Substitutions in an antibody Fv designed against Mycoplasma ribosomal protein uL29

Target, large ribosomal subunit protein uL29 from Mycoplasma: MIKDLRGYETQEVKNMIIKLKAKLLENRFKLVQGELTNTAIFKETRRTIAQLLTILRERNEKLTAKDWQHYKEISDKKE

Starting Fv: VH: EVQLQQPGPVLVKPGASVRMSCKASGYTFTSHWMNWVKQSHGKSLEWIGIILTRVGYTKYNQKFKGKATLTVDTSSSTAYMELNSLTSEDSAVYYCTRALKGYYPSHAMDYWGQGTSVTVSS VL: DVVLTQTPLSLPVNIGDQASISCKSTKSISGGSPYYSLDWYLQKPGQSPQLLIYLISNRYSGVPDRFSGSGSGTDFTLKISRVEAEDLGVYYCFQVGSPKTFGSGTKLEIK

Predicted complex (target, then binder):
Amino acid sequence: MIKDLRGYETQEVKNMIIKLKAKLLENRFKLVQGELTNTAIFKETRRTIAQLLTILRERNEKLTAKDWQHYKEISDKKE
Amino acid sequence: EVQLQQPGPVLVKPGASVRMSCKASGYTFTSHWMNWVKQSHGKSLEWIGIILTRVGYTKYNQKFKGKATLTVDTSSSTAYMELNSLTSEDSAVYYCTRALKGYYPSHAMDYWGQGTSVTVSS
Amino acid sequence: DVVLTQTPLSLPVNIGDQASISCKSTKSISGGSPYYSLDWYLQKPGQSPQLLIYLISNRYSGVPDRFSGSGSGTDFTLKISRVEAEDLGVYYCFQVGSPKTFGSGTKLEIK
């Protein structure tokens, strides 16, 4: 399972973590609104984030404020 | 044993959207990423994007950002691709294809659906 | 984007001949990077593509040993030691970069 994620560049690993964290937040809002009952998606997403963080640690990398800024720049693009 | 079942040919009008399915069987759907590939008129192959089926994370070829949307329904072991704002350039065969597990798992594509032919005609 | 150029575009052969297909990339595929690899696919007439070779030289399960892949850097080769009728179709190389790209294709056909 974690081997599936090791084939990605460090920047992509960072982008995945950020996008998955945003997805967790979105799904929590959906749950409060009664639109989501699938609690398995929360567990799977948190587990995937943990695996990606392990990969960063192995590469001696950390998720920084610049990484969040970069993600916001690419995600705010209109099209 | 492993099968990726895709719907048959579809005819659509310019400007419309189409959503096509890819029903997986014979393996654990959430253990493999799913790719989508376009083949224009029996010619070149183009990689559209990939989805991590267990969580819905997507990565797209820049050429297809805004054109294609990949989703999954894990309860039915089905991957989906939606194409919007169709033009004649979108007329093609579209394949779903499973990523090889375990060794560079999003790299090689070991099982392919039979393809869905999309024809955009006025 | 990494462009994969295959030669020849059409390769006419007799059954039993050896065939050799070249795939050249605009960017080196190797150098210890886990993000780049090269695969080979065959699309027989009227069928979906099928995986032959992954990671340059590994035959996929069920692929006959008459198929072999080799190469490094920018130059890659698929060889078929003795062509059979079932080998006819279009061969594509495929690289795993960002974005992933296919080669232009090589049609293997009977003379």

The site is mostly helical. It comprises the target's N-terminal stretch from Met1 to Glu9, a helical face bearing Glu12, Met16, Lys19 and Leu20, and a further patch around Glu44, Thr45 and Thr48. Numbering is sequential along each chain and follows no antibody scheme. Binder residues are marked VH or VL, and all others belong to the target.

In the starting design, VH Trp33 of CDR-H1 rests against target Tyr8 and Met16. In CDR-H2, VH Arg54 lies against Met1 and hydrogen-bonds to Thr48 and Gln51, while VH Val55 meets Leu20, Glu44 and Thr45. VH Tyr57, VH Thr58 and VH Lys59 together engage Glu12, Met16 and Lys19. VH Pro105 of CDR-H3 touches Asp4, and VL Tyr35 of CDR-L1 covers Gly7 through Glu9.

All structures and binding outcomes described here are computational estimates, and none has been measured. Each candidate is made from, and compared with, the best design so far, called the parent.

(1) VL S37T, in CDR-L1, leaves predicted binding about the same. Neither serine nor threonine holds a steady contact with the target. Elsewhere, VH Thr74 and VH His107 gain hydrogen bonds to target Asn38 and Tyr8, respectively, while VL Tyr35 loses its packing against Tyr8 and its hydrogen bond to Arg59. These changes may offset one another. The substitution is not kept.

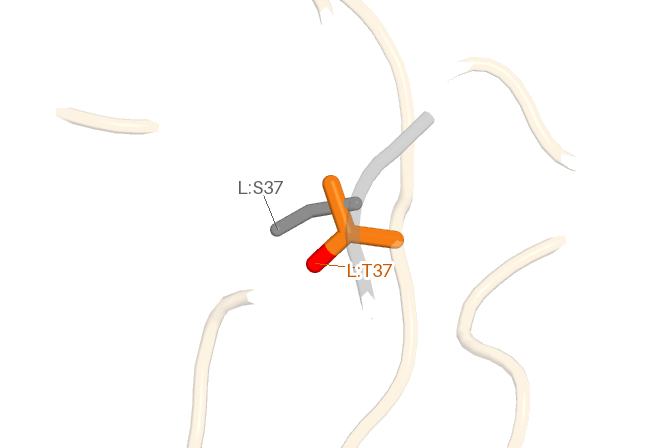
VL S37T, with no target residue near enough to draw; close-ups show the old side chain in gray, the new one in orange and target residues in blue. Each close-up shows one of several predicted models, with close polar atoms joined by dashes; the discussion ignores those that don't recur across predictions.

(2) With VL P34Q, also in CDR-L1, predicted binding is essentially unchanged. Proline only grazes target Gly7, and glutamine does the same, its amide finding no hydrogen-bond partner on the target. The parent stays as it is.

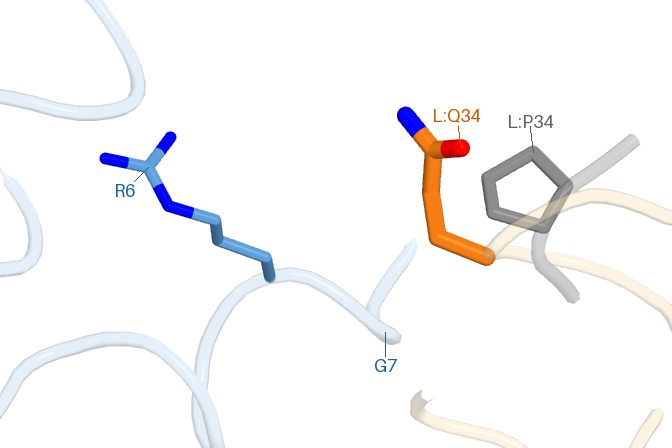
VL P34Q beside target Arg6 and Gly7.

(3) VH K101T, in CDR-H3, gives stronger predicted binding. Both side chains make only marginal contact with target Asp4, and VH Thr58 loses a hydrogen bond to Lys19, so the contacts do not explain the gain. One possibility is that a long, positive side chain is poorly suited to a stretch that also carries target Lys3 and Arg6. This candidate becomes the parent.

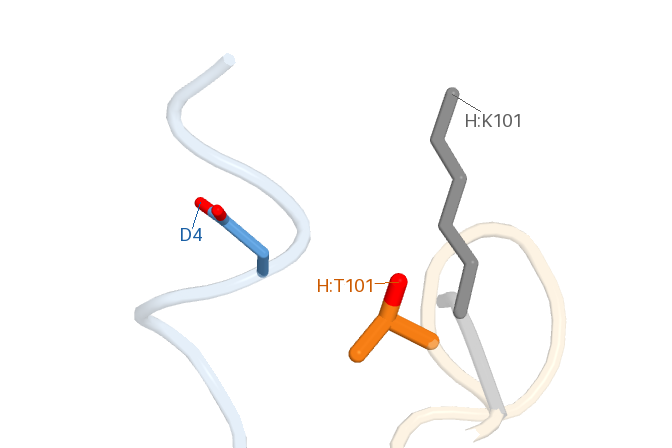
VH K101T near target Asp4, with the old binder superposed on the new pose.

(4) VH L52N and VH R54S in CDR-H2, combined with VH G102V in CDR-H3, make predicted binding much weaker. The candidate cannot be placed reliably on the target, so only the old contacts are informative. In the parent, VH Arg54 forms salt bridges with target Asp4 and Glu44 and hydrogen bonds with Gln51 and the Met1 backbone, a network that serine lacks the length and charge to reproduce. VH Leu52 lightly touches Asp4, Leu5 and Thr48, and VH Gly102 brushes Lys3. Losing the arginine is a plausible cause, but the substitutions cannot be separated here. None is kept.

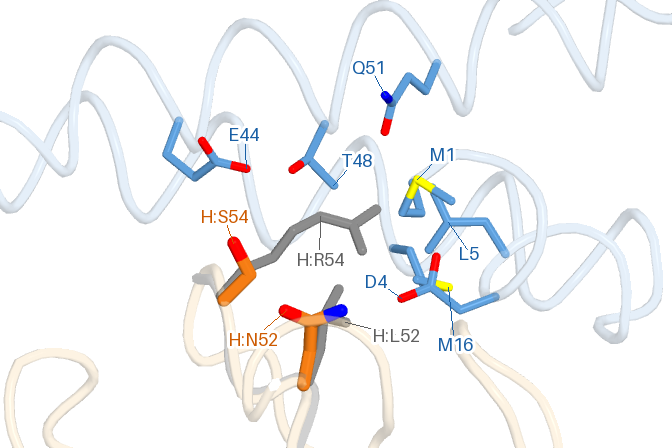
VH R54S and VH L52N overlaid on the parent's pose, among target Met1, Asp4, Leu5, Met16, Glu44, Thr48 and Gln51.

(5) For VH Y103E, in CDR-H3, predicted binding is stronger. Neither residue contacts the target steadily, and the only addition is packing of VH Val55 against target Thr45. A longer-range attraction between glutamate and the target's basic residues may help, although the contacts do not establish this. The substitution is carried forward alongside VH K101T.

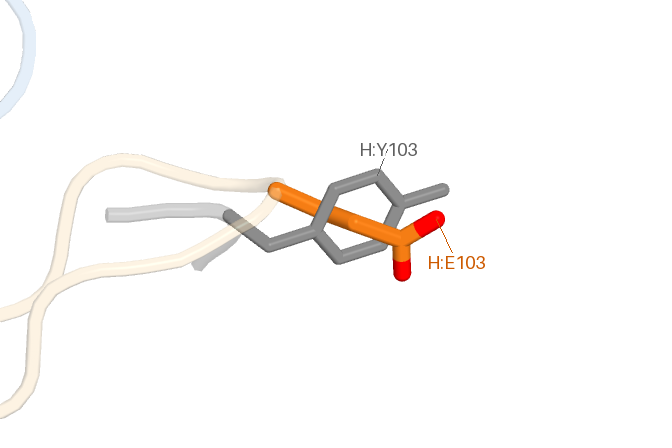
VH Y103E, with no target residue close enough to be shown.

(6) VH S31D, in CDR-H1, leads to much weaker predicted binding. Aspartate, like serine, only skims target Asp4, but it brings a like charge there. VH Trp33 loses its hydrogen bond to the Asp4 backbone and its packing against Met16, and VH Arg54 loses its salt bridge to Asp4. New contacts from VH Trp33 to Leu5 and from VH Thr101 to Asp4 apparently do not compensate. In this parent, repulsion may shift the neighbouring contacts unfavorably. The candidate is set aside.

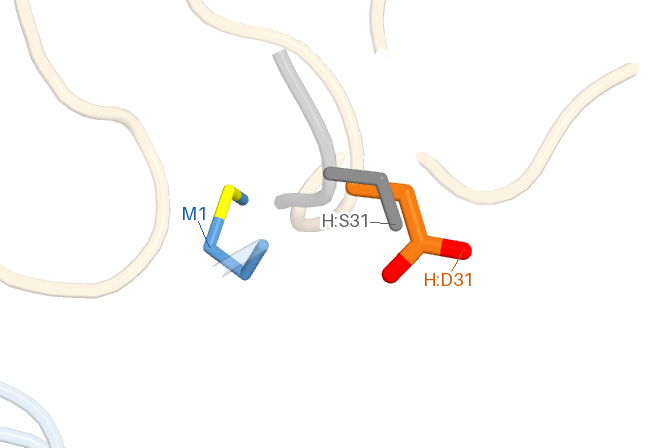
VH S31D with target Met1.

(7) When VH T101S is combined with VL Y35E and VL Y36R, predicted binding is weaker. VH Ser101 keeps the threonine's faint contact with target Asp4, though not with Lys3. VL Glu35 still lies along Gly7 through Glu9 and hydrogen-bonds to the backbone there, but lacks the tyrosine's packing and hydrogen bond with Arg59. VL Arg36 replaces a hydrogen bond to Glu9 with a salt bridge, and VH Val55 loses its packing against Thr45. The new polar contacts may be worth less than the aromatic ring of VL Tyr35, although no single cause is isolated. The parent is retained.

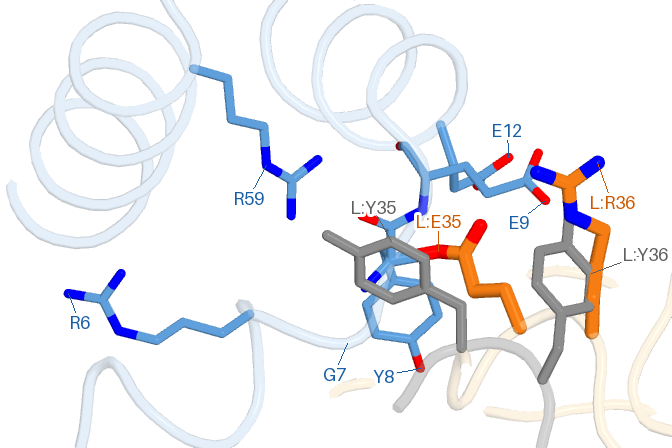
VL Y35E and VL Y36R with target Arg6, Gly7, Tyr8, Glu9, Glu12 and Arg59.

(8) VH L52T on its own makes predicted binding far weaker. The parent's leucine sits among target Asp4, Leu5, Met16 and Thr48, touching each only lightly, and with threonine no dependable bound arrangement emerges. Leucine probably fills a partly hydrophobic space that a shorter, polar, β-branched side chain fits poorly. VH Leu52 stays.

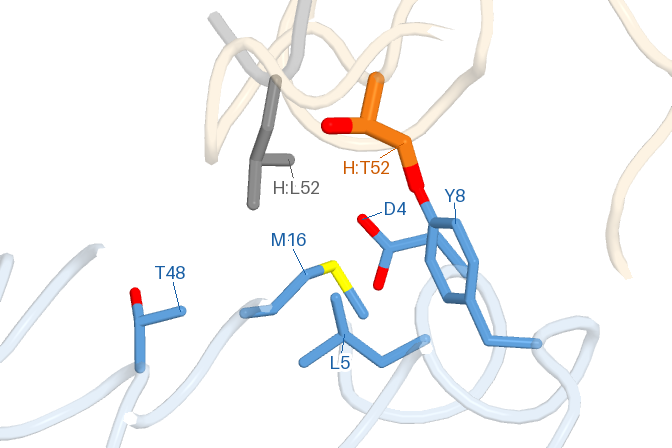
VH L52T amid target Asp4, Leu5, Tyr8, Met16 and Thr48.

(9) The candidate carrying VH S31A, VH L52I and VH Y57F has much weaker predicted binding. Its position on the target is too uncertain to assign new contacts. In the parent, VH Tyr57 lies against target Met16 and Lys19 and hydrogen-bonds to Glu12, and phenylalanine lacks the hydroxyl for that bond. The other substitutions remove a hydroxyl near Asp4 and reshape the side chain near Leu5 and Met16. Any of these could contribute, and all are discarded.

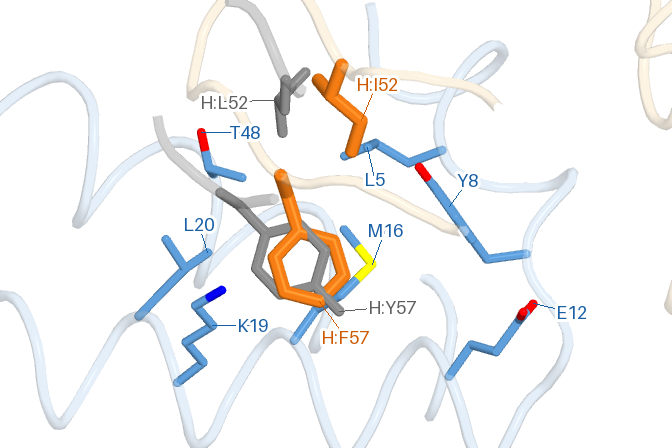
VH Y57F and VH L52I with target Leu5, Tyr8, Glu12, Met16, Lys19, Leu20 and Thr48.

(10) With VH S31D, VH T101Q and VL Y36R together, predicted binding is far weaker. VH Gln101 packs against target Asp4 and hydrogen-bonds to it, where threonine made only slight contact. However, VH Asp31 has no steady partner, and VL Arg36 merely brushes Glu9, to which the tyrosine was hydrogen-bonded. As in candidate 6, VH Trp33 gives up Met16 and the Asp4 backbone for Leu5, and VH Arg54 loses its salt bridge to Asp4. The repeated pattern suggests a role for the shared VH S31D. The parent is unchanged.

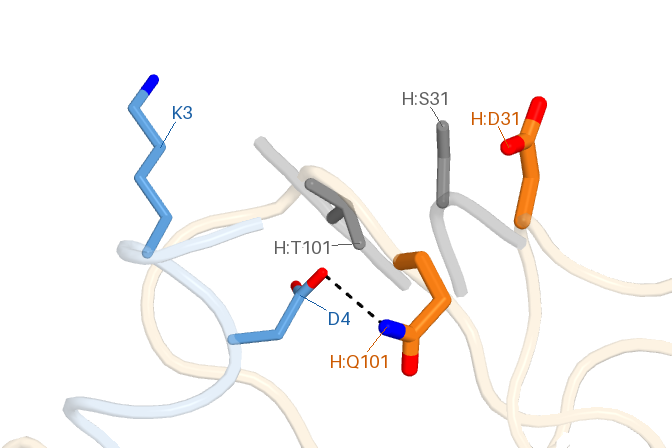
VH T101Q and VH S31D near target Lys3 and Asp4.

(11) VH V55N, in CDR-H2, yields much weaker predicted binding. Valine nestles against target Leu20, Glu44 and Thr45, whereas the asparagine candidate has no well-defined placement. The likely reason is that this patch suits a compact nonpolar group, since burying an amide is costly unless its hydrogen bonds are satisfied. Valine is retained.

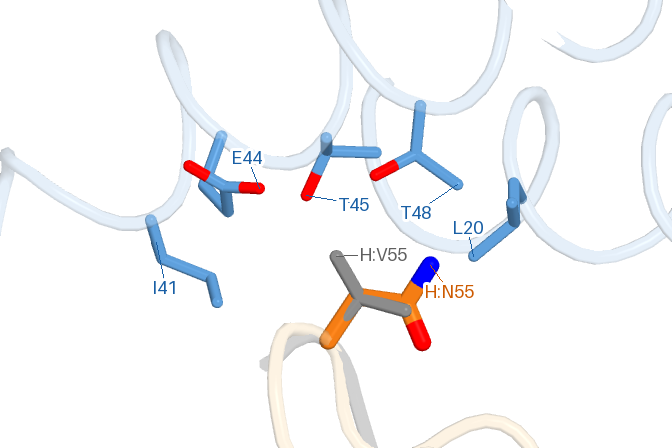
VH V55N overlaid on the parent's pose, with target Leu20, Ile41, Glu44, Thr45 and Thr48.

(12) VH L52I, now tested alone, makes predicted binding much weaker. Isoleucine keeps light contact with target Leu5 and Met16 but no longer reaches Asp4 or Thr48. VH Trp33 again loses Met16 and the Asp4 backbone, and VH Arg54 its salt bridge to Asp4. Meanwhile VH Trp33 gains Leu5, VH Tyr57 gains Leu20 and VH Thr101 hydrogen-bonds to Asp4. Because the two isomers are similarly hydrophobic, shape appears to be decisive, and this substitution could suffice to explain candidate 9. It is not kept.

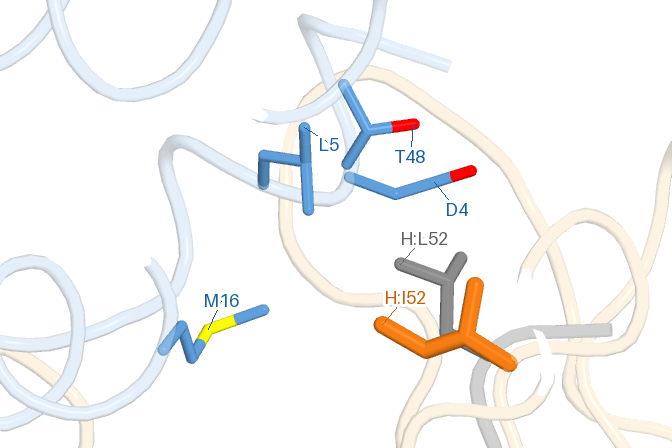
VH L52I with target Asp4, Leu5, Met16 and Thr48.

(13) Combining VH A99Q in CDR-H3 with VL G31P and VL Y36R in CDR-L1 leaves predicted binding about level with the parent's. VH Gln99 hydrogen-bonds to target Tyr8, where alanine had no steady contact. VL position 31 remains off the interface, and VL Arg36 loses the tyrosine's hydrogen bond to Glu9. VH Pro105 and VL Pro34 settle against Gly7, while VH Trp33 loses its bond to the Asp4 backbone. Gains and losses seem to balance, and the parent stands.

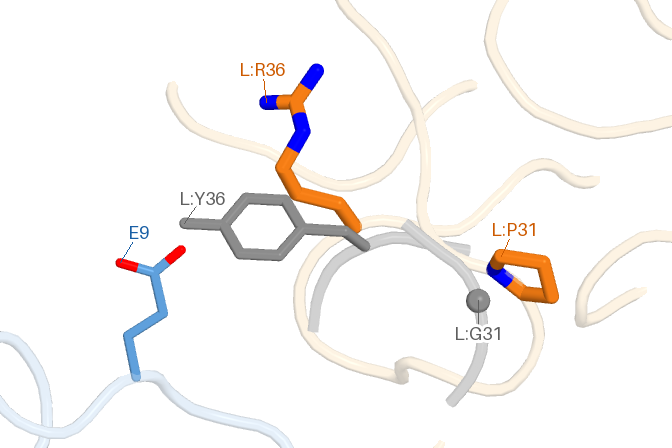
VL Y36R and VL G31P with target Glu9.

(14) VH S31D and VH A99R, together with VL K100Y in CDR-L3, give stronger predicted binding. Unlike alanine, VH Arg99 reaches the target, lying against Asp4 and hydrogen-bonding to its backbone and to Tyr8. VL Tyr100 grazes Tyr8, where lysine had no steady contact, and VH Asp31 stays marginal to Asp4. VH Glu103 gains a salt bridge to Lys3, VH Thr101 a hydrogen bond to Asp4, and VH Trp33 packing against Leu5. VH Trp33 loses its bond to the Asp4 backbone, and VH Arg54 its links to Asp4 and Thr48. In contrast to candidates 6 and 10, however, VH Trp33 keeps Met16. The new arginine may offset the added negative charge and take over the hold on Asp4, but its effect is not isolated. All three substitutions enter the parent.

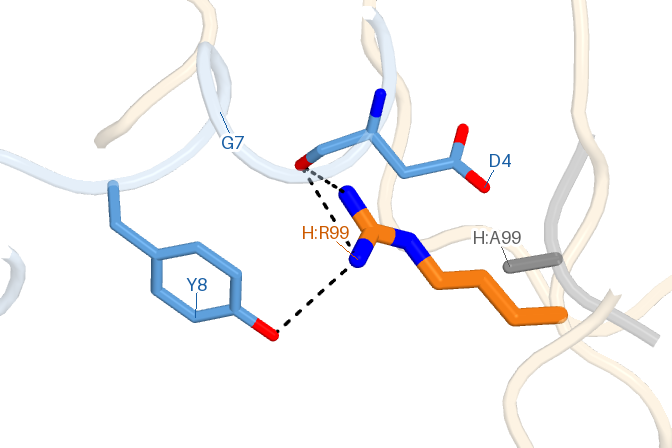
VH A99R with target Asp4, Gly7 and Tyr8.

(15) After VL Y35P, predicted binding is weaker. Tyrosine spans target Gly7, Tyr8 and Glu9 and hydrogen-bonds to Arg59, whereas proline makes no lasting contact. The neighbouring VL Pro34 gains packing against Tyr8, apparently too little to replace the ring and its hydroxyl. Tyrosine is retained.

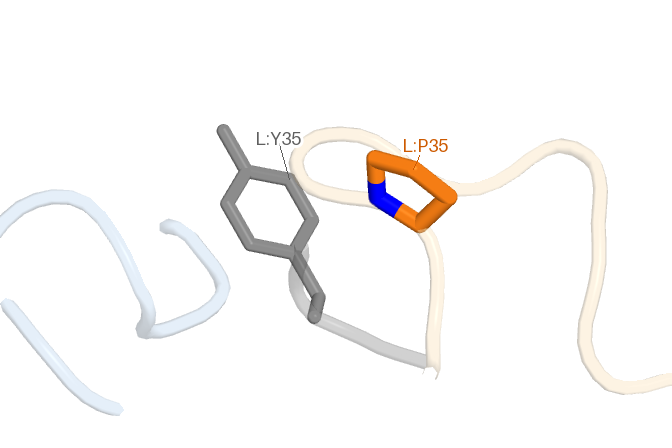
VL Y35P, with the old binder superposed on the new pose and no target residue near enough to draw.

The best design overall is candidate 14, which differs from the start by VH S31D, VH A99R, VH K101T, VH Y103E and VL K100Y. Its interface is modelled with confidence, and its predicted binding is much stronger than that of the starting Fv.

Final Fv: VH: EVQLQQPGPVLVKPGASVRMSCKASGYTFTDHWMNWVKQSHGKSLEWIGIILTRVGYTKYNQKFKGKATLTVDTSSSTAYMELNSLTSEDSAVYYCTRRLTGEYPSHAMDYWGQGTSVTVSS VL: DVVLTQTPLSLPVNIGDQASISCKSTKSISGGSPYYSLDWYLQKPGQSPQLLIYLISNRYSGVPDRFSGSGSGTDFTLKISRVEAEDLGVYYCFQVGSPYTFGSGTKLEIK

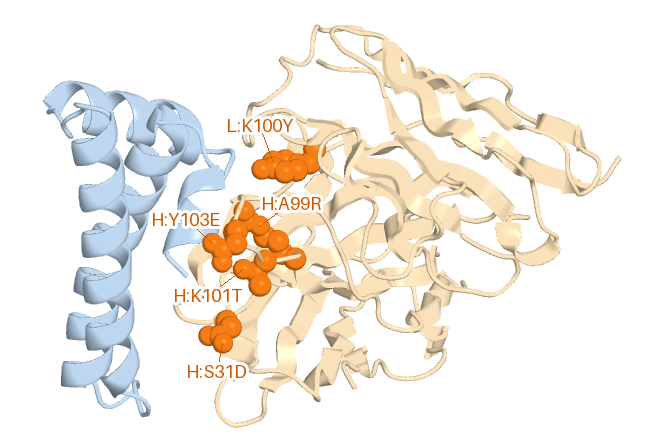
The whole final complex, with the target in pale blue, the binder in pale orange and side chains that differ from the start as orange spheres.

Against this target, the predictions favor a closely fitted nonpolar centre: VH Trp33 against target Leu5, Tyr8 and Met16, leucine at VH 52, and a compact valine at VH 55 against Leu20. Around it, the modelled interface uses VH Tyr57 and VH Lys59 to engage Glu12, and VH Arg54 to pair with Glu44. Tyrosine is preferred at VL 35, where it both covers Gly7 through Glu9 and reaches Arg59.

In CDR-H3, near target Lys3 and Asp4, the predictions favor threonine over lysine at VH 101 and glutamate over tyrosine at VH 103. A long hydrogen-bond donor, arginine, at VH 99 is supported only in combination with VH S31D and VL K100Y.

The predictions disfavor β-branched residues at VH 52, even though its contacts look slight, as well as a polar amide at VH 55 and removal of the ring at VL 35. Aspartate at VH 31 is disfavored without its accompanying substitutions. So are changes that draw VH Trp33 off target Met16, which coincide with much weaker predicted binding even when new contacts form elsewhere.